Student: How does a binder grip a site where greasy side chains and strand backbone lie among charged residues? The target is the UPF0102 protein HMPREF9628_01986 from Peptostreptococcaceae, or possibly one domain of it.

Target sequence: MKIFNFIKGRQGENLAQEYLEKNGYKIIQKNYRTKFAEIDIIAKKDNILSFIEVKSRNSDSFGRPYEAVSESKIKKIRKNAEIFLSTTDVSYDGISFDIIEIFFYSKSINHIKSAF

Starting nanobody, numbered sequentially along its chain: EVQLVESGGGLVQPGGSLRLSCAASGRTTSDSSMAWFRQAPGQEREFVAGIHGGSDITLYADSVRGRFTNSRDNSKNTLYLQMNSLRAEDTAVYYCAAPPPGDKIFRKSDSHYGYWGQGTLVTVSS

In silico complex, binder last:
Amino acid sequence: MKIFNFIKGRQGENLAQEYLEKNGYKIIQKNYRTKFAEIDIIAKKDNILSFIEVKSRNSDSFGRPYEAVSESKIKKIRKNAEIFLSTTDVSYDGISFDIIEIFFYSKSINHIKSAF
Amino acid sequence: EVQLVESGGGLVQPGGSLRLSCAASGRTTSDSSMAWFRQAPGQEREFVAGIHGGSDITLYADSVRGRFTNSRDNSKNTLYLQMNSLRAEDTAVYYCAAPPPGDKIFRKSDSHYGYWGQGTLVTVSS
């Protein structure tokens, strides 16, 4: 029942991690959780820390992929990122909030940098 | 056409406070990152604080963390830097900077920014 959605979500995050590593990102942390929310992937490239929301789909959707992240969830992700930034020892020169979409059937990946 | 105008600099005693303003015209401040830099005579320009485009997230240089507060008032299209517990080493010309419009990423490197104010002088002296 709900197990298939959990497994598909983890497969999407693993594919996103592989994509990021192939594109020169270092994975700093996955599934960073606080009382407010969870950030799927925190990665670093060119001294930019990217806070990444991963969205998994079976096929391409029409229109606007990043609109799948609600305003409420965006606020929670930003709050979680503030907490991470206040406690991390990782050096960085900037931050970005990204969306990575994984389309399983077409095996395509859409990385929307600085989505929000 | 795009202008950034800093104000609020002046002479202040050690331990004192000042609030700097950066009024923007010809662009909005809400959808792009913005940053404060400073430069003392004979020194390299250094990052002070940056604010992410579209959010309240601010990053500070280690030298000012806990003493300075960066904020944005979208209704006035203005960025603020509240400077508390000022020290002699904070003496510098302070600059407001912005990247191309719509760029939400801030960076500590001054080469990221294409729009600069004229600067406002802050002197911390007894």

Tutor: It has to cover nonpolar surface without stranding polar groups. At the start, its CDR2 loop lies against a target helix and neighbouring strands, while CDR3 runs along the strand containing the target's Ile95. All structures here, and all verdicts on whether binding rises, falls or holds, are computed rather than measured. Each trial is compared with the parent, the best design so far.

Student: The binder's Lys104, in CDR3, only grazes target Ser114, Ala115 and Phe116. Would the K104Y variant bind less well than the parent?

Tutor: Yes, it is predicted to bind less well. Tyrosine settles against target Phe116, but that contact doesn't explain the decline.

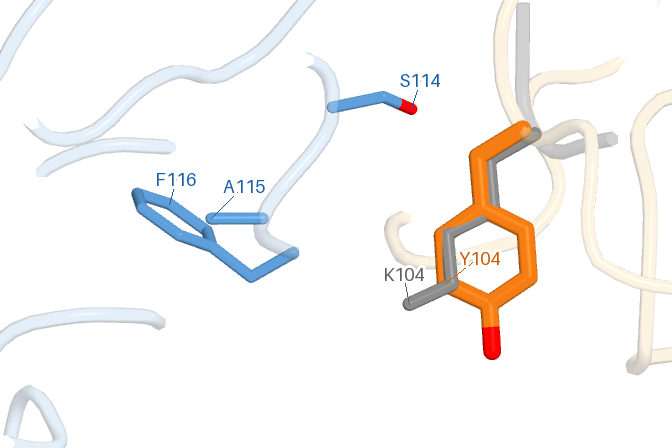
K104Y beside target Ser114, Ala115 and Phe116, with the old side chain gray, the new one orange and target residues blue. These views use one predicted model apiece and draw its polar contacts as dashes; the text follows the consensus of the predictions, so the two can differ.

Student: Binder Ser55, in CDR2, rests on target Arg78, and Arg107, in CDR3, on target Ile48. Does S55R/R107I make the association less stable?

Tutor: Yes, far less stable in the prediction, with no reliable bound arrangement. A new arginine might repel target Arg78, but either swap could be responsible.

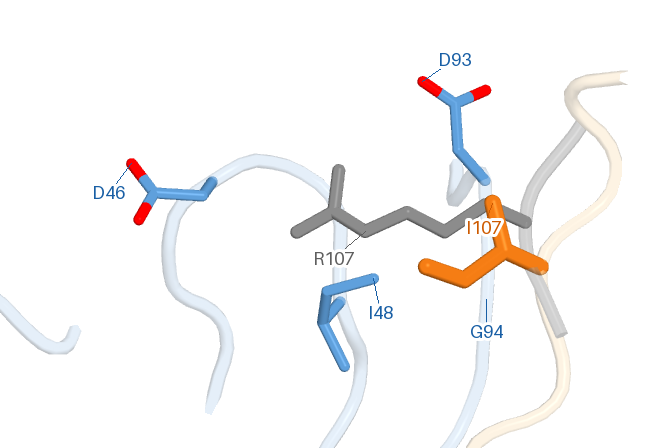
R107I with target Asp46, Ile48, Asp93 and Gly94.

Student: The binder's Lys108, in CDR3, lies against target Asp93, and their backbones share a hydrogen bond. Does K108Y leave affinity intact?

Tutor: No, predicted affinity drops sharply, and the binder finds no convincing placement. A bulky, neutral ring may be a poor substitute for a flexible, positive chain beside an aspartate.

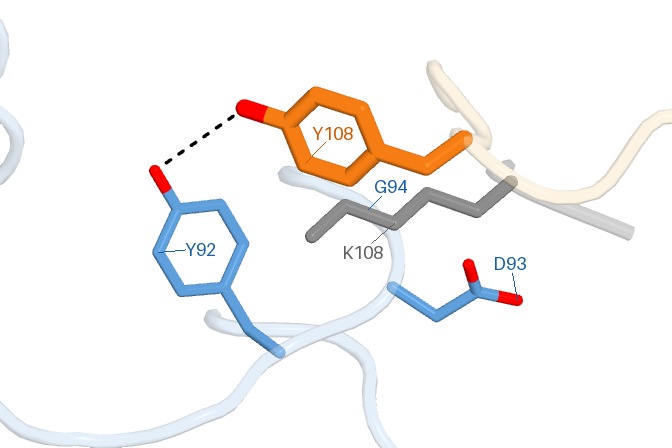
K108Y with target Tyr92, Asp93 and Gly94.

Student: Binder Gly53, in CDR2, just brushes target Arg78. Should I expect G53D to boost binding?

Tutor: No, expect a decline. The aspartate also just brushes Arg78, forming no salt bridge. Binder Leu59 gains contact with target Ile95 and Lys108 with target Tyr92, while Phe106 leaves target Gly94. Perhaps the loop needs glycine's flexibility.

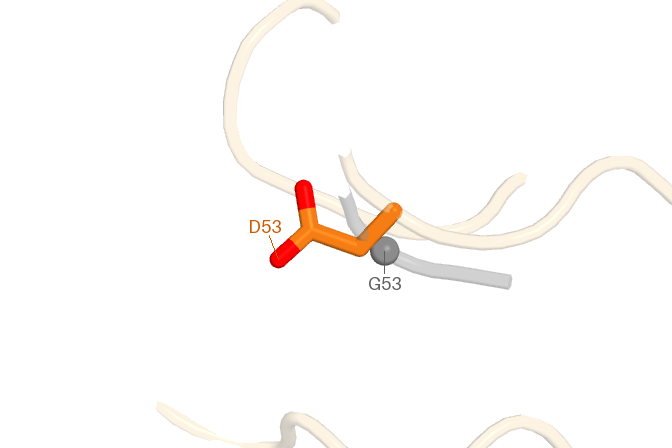
G53D, with no target residue near enough to be drawn.

Student: The binder's Phe106, in CDR3, sits on target Gly94 and Ile95. Can I order F106L without worrying about losing binding?

Tutor: Yes, binding is predicted to improve. Leu106 makes a backbone-to-backbone hydrogen bond with target Ile95. The smaller side chain probably lets the main chains approach and pair as strands do. This becomes the parent.

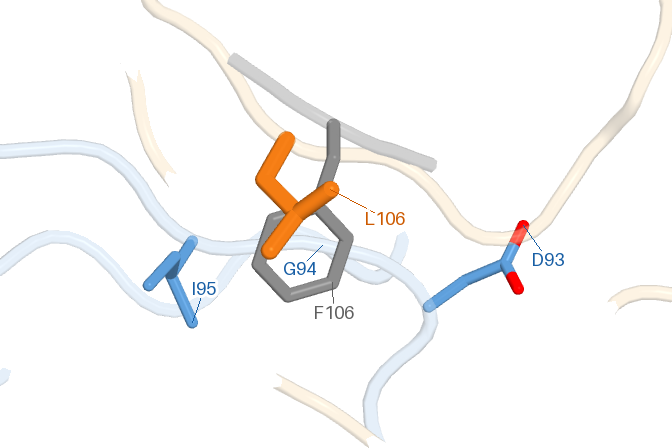
F106L with target Asp93, Gly94 and Ile95.

Student: In this parent, binder Lys104 leans on target Phe116. Would K104Y bind less well here?

Tutor: Yes, less well by prediction. Tyrosine touches target Ser114, Ala115 and Phe116, and both it and binder Ile105 form backbone hydrogen bonds with Ser114. Added contacts need not mean a better design.

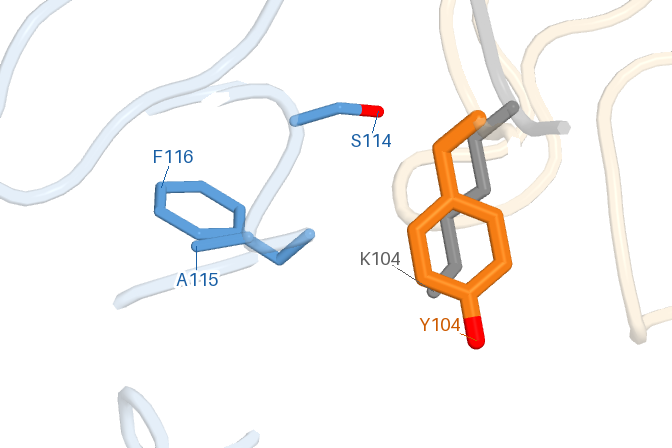
K104Y with target Ser114, Ala115 and Phe116.

Student: Binder Lys108 still lies against target Asp93, backbone bonded to backbone. Does K108N make the association less stable?

Tutor: Yes, the modelled association becomes less stable. Asparagine keeps those contacts and even adds a hydrogen bond to Asp93. Since tyrosine also fared badly, lysine's positive charge or long, flexible chain may be what counts.

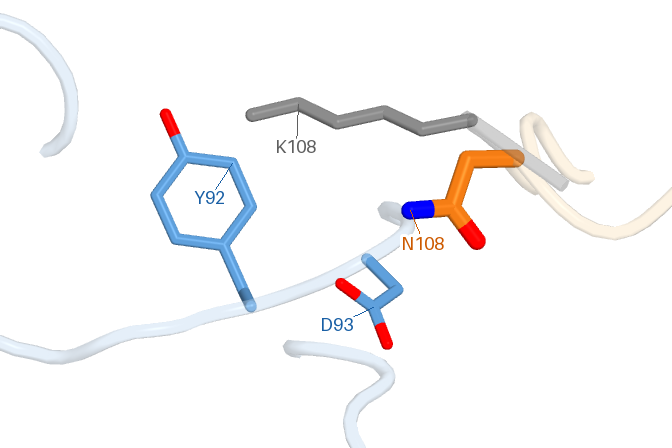
K108N with target Tyr92 and Asp93.

Student: The binder's Ile105, in CDR3, touches target Ser114. Does I105V leave affinity intact?

Tutor: Yes, predicted affinity is about the same. The shorter valine only skims target Ile48, Ile95, Ser96 and Ser114, suggesting that isoleucine's extra carbon contributes little. The parent keeps isoleucine.

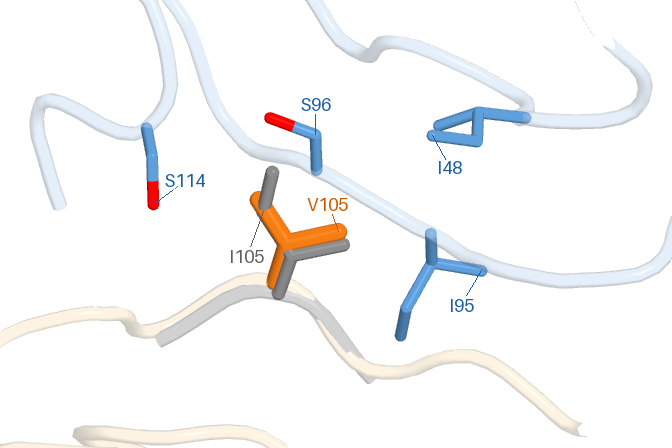
I105V with target Ile48, Ile95, Ser96 and Ser114.

Student: Binder Ile105 touches target Ser114, while Arg107 rests on target Ile48 and hydrogen-bonds to the backbone of target Asp46. Should I expect I105R/R107D to boost binding?

Tutor: Yes, a boost is predicted, and both swaps are carried forward. Arg105 lies across target Ile48 and Ser96 and makes a backbone hydrogen bond with Ser114. Asp107 keeps the Ile48 contact without the Asp46 bond, and binder Ile57 leaves target Arg78. Arginine's reach may help at 105, though neither swap can be credited alone.

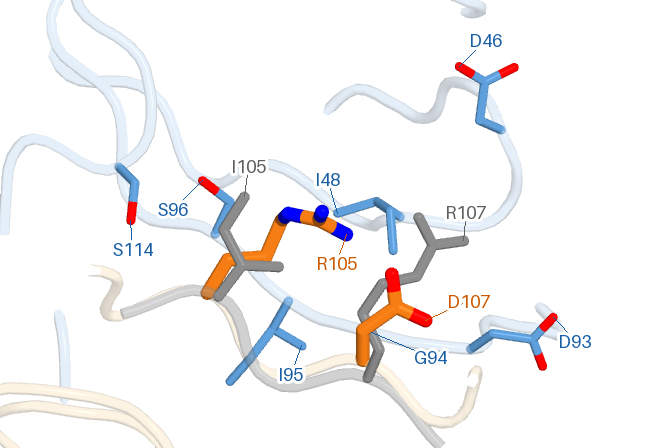
I105R/R107D with target Asp46, Ile48, Ser96 and Ser114 among the surrounding residues.

Student: The binder's His52, in CDR2, sits on target Ile95 and Phe97, and Lys104 on target Phe116. Can I order H52L/K104Y without worrying about losing binding?

Tutor: No, predicted binding drops steeply. Leu52 keeps only Phe97, while Tyr104 touches target Ala115 and Phe116 and makes a backbone bond with Ser114. Binder Gly53 gains a backbone bond with target Arg78, but Ile57 trades target Ile95 and Phe97 for Leu85. Uncovering that greasy patch may be costly, though the blame could lie with either swap.

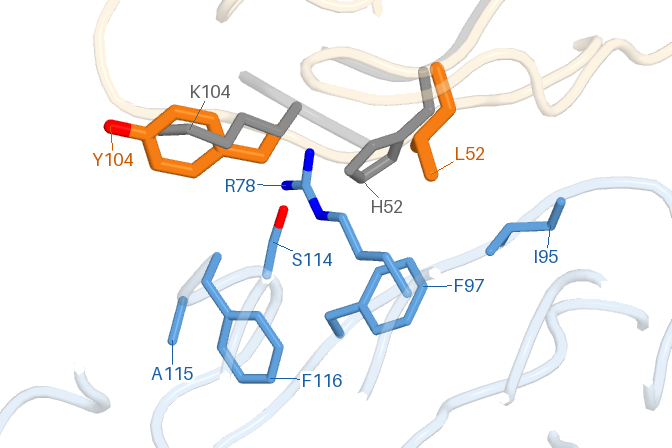
H52L/K104Y with target Ile95, Phe97, Ser114, Ala115 and Phe116.

Student: Binder His52 sits on target Ile95 and Phe97, Arg105 engages target Ile48, Ser96 and Ser114, and His112, in CDR3, has no lasting contact. Would H52F/R105Q/H112Y bind less well than the parent?

Tutor: Yes, it is predicted to bind far less well. No trustworthy complex emerges, so there are no contacts to single out a cause.

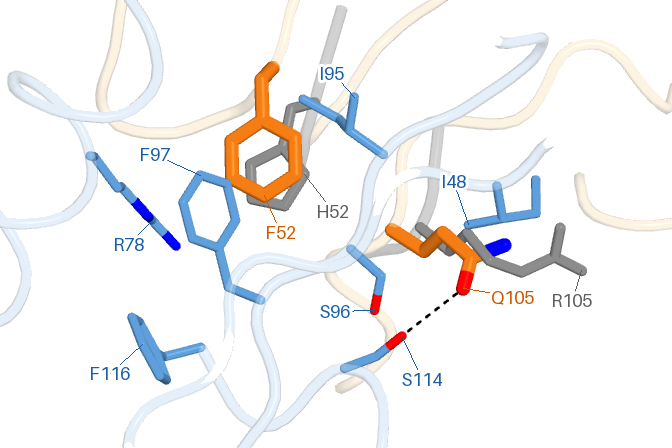
H52F and R105Q with target Ile48, Ile95, Ser96, Phe97 and Ser114.

Student: Does H52L alone, at that same contact with target Ile95 and Phe97, make the association less stable?

Tutor: Yes, the computed association is much less stable. Leucine touches both residues, but binder Ile57 loses target Ile95. Histidine's flat, polar ring may organise CDR2 in a way that a purely greasy side chain cannot.

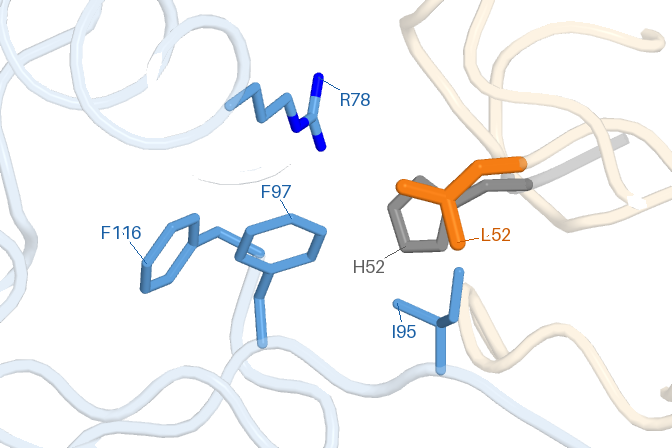
H52L with target Arg78, Ile95, Phe97 and Phe116.

Student: Binder Arg105 spans target Ile48, Ser96 and Ser114, and Asp107 also touches Ile48. Does R105H/D107G leave affinity intact?

Tutor: No, predicted affinity falls a long way. His105 keeps only Ile48, and Gly107 hardly reaches target Asp93 and Gly94. Lost coverage of the strands or a floppier loop could explain it, but the two swaps' effects can't be separated.

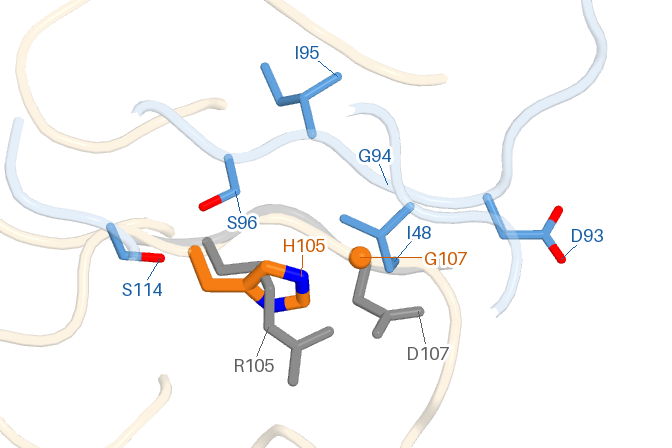
R105H/D107G with target Ile48, Asp93, Gly94, Ser96 and Ser114.

Student: The binder's Asp103, in CDR3, scarcely reaches target Ser114. Should I expect D103E to boost binding?

Tutor: Yes, the prediction is a boost. Glutamate hydrogen-bonds to Ser114, probably because its extra methylene carries the same charge within range. Glu103 joins the parent.

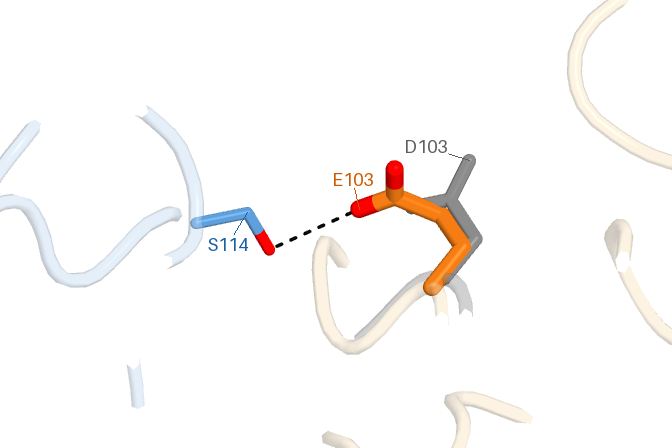
D103E with target Ser114.

Student: Next to Glu103, binder Lys104 still leans on target Phe116. Can I order K104Y without worrying about losing binding?

Tutor: No, binding is predicted to drop heavily. Tyrosine keeps Phe116 and makes a backbone bond with target Ser114, while binder Leu59 loses target Gly94. These contacts hardly account for so large a loss. Lysine's charge or flexibility may support the loop itself.

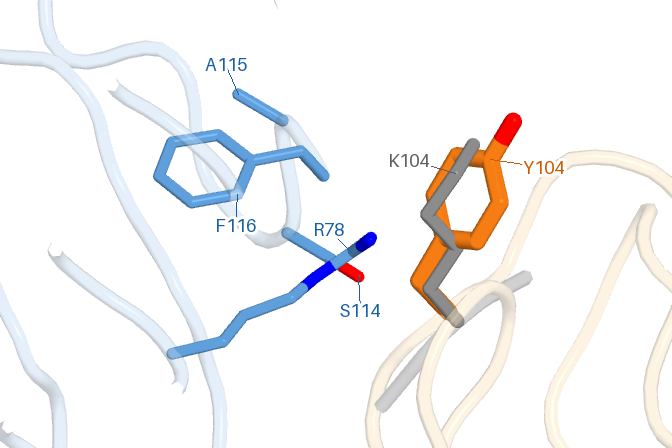
K104Y with target Arg78, Ser114, Ala115 and Phe116.

Student: In CDR2, binder Ile57 rests on target Glu82, Ile95 and Phe97, and Thr58 has no consistent contact. In CDR3, Asp107 now only grazes target Ile48, Asp93 and Gly94. Would I57L/T58I/D107F bind less well than the parent?

Tutor: No, it is predicted to bind better, and all three swaps are kept. Leu57 retains isoleucine's partners and adds target Arg78, Ala81 and Leu85. Ile58 just brushes Glu82, and Phe107 lies on Ile48. Binder Ser55 takes over from Gly54 in making a backbone bond with Arg78 and now rests on Phe97, while Leu59 shifts from target Tyr92 to Ile95. Fuller coverage of nonpolar surface is a plausible reason, though no swap is isolated.

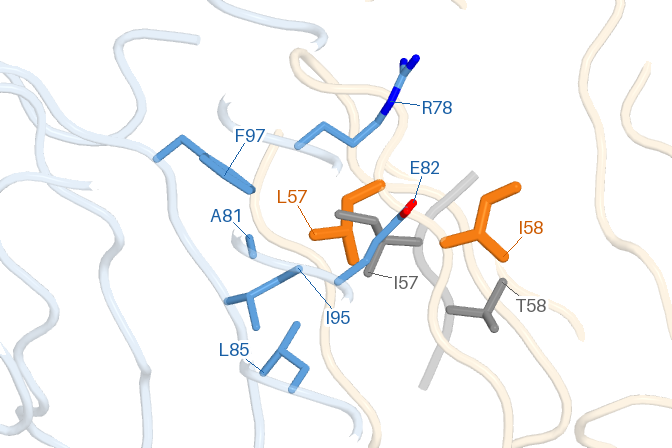
I57L and T58I with target Arg78, Ala81, Glu82, Leu85, Ile95 and Phe97.

Student: Which design comes out best overall?

Tutor: That one, which is I57L/T58I/D103E/I105R/F106L/R107F relative to the start. It is predicted to bind far better than the starting nanobody, with a confidently modelled interface.

Its sequence: EVQLVESGGGLVQPGGSLRLSCAASGRTTSDSSMAWFRQAPGQEREFVAGIHGGSDLILYADSVRGRFTNSRDNSKNTLYLQMNSLRAEDTAVYYCAAPPPGEKRLFKSDSHYGYWGQGTLVTVSS

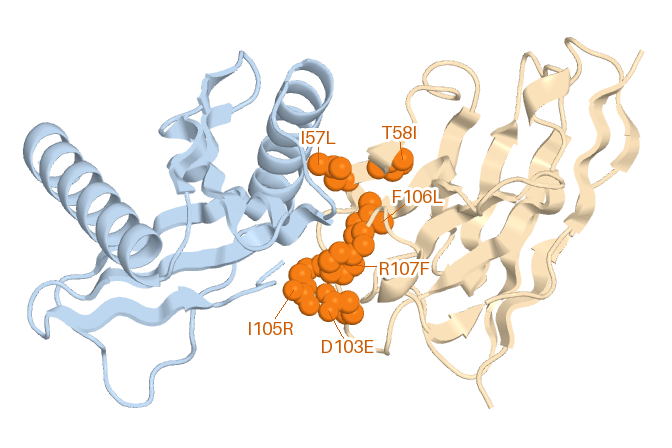
The final complex, with the target pale blue, the binder pale orange and side chains that differ from the start as orange spheres.

Student: So what does this target want from a binder?

Tutor: The predictions favor covering target Ile95 and Phe97 with the binder's His52 and Leu57, the leucine also reaching the helix from Arg78 to Leu85. Binder Leu59 adds to the cover on Ile95, and Ser55 bonds to Arg78.

In CDR3, they favor leucine over phenylalanine at 106, where the backbone pairs with target Ile95, and a long, positive lysine at 108 beside target Tyr92 and Asp93. Binder Ser109 and His112 also hydrogen-bond to Asp93. Arg105 and Phe107 cover target Ile48, although each arrived with other swaps. Glutamate is favored over aspartate at 103, even though its bond to target Ser114 is not a steady feature of the final model.

They argue against leucine at 52, aspartate at 53, tyrosine at 104, and tyrosine or asparagine at 108, even where such a swap adds a contact or a hydrogen bond.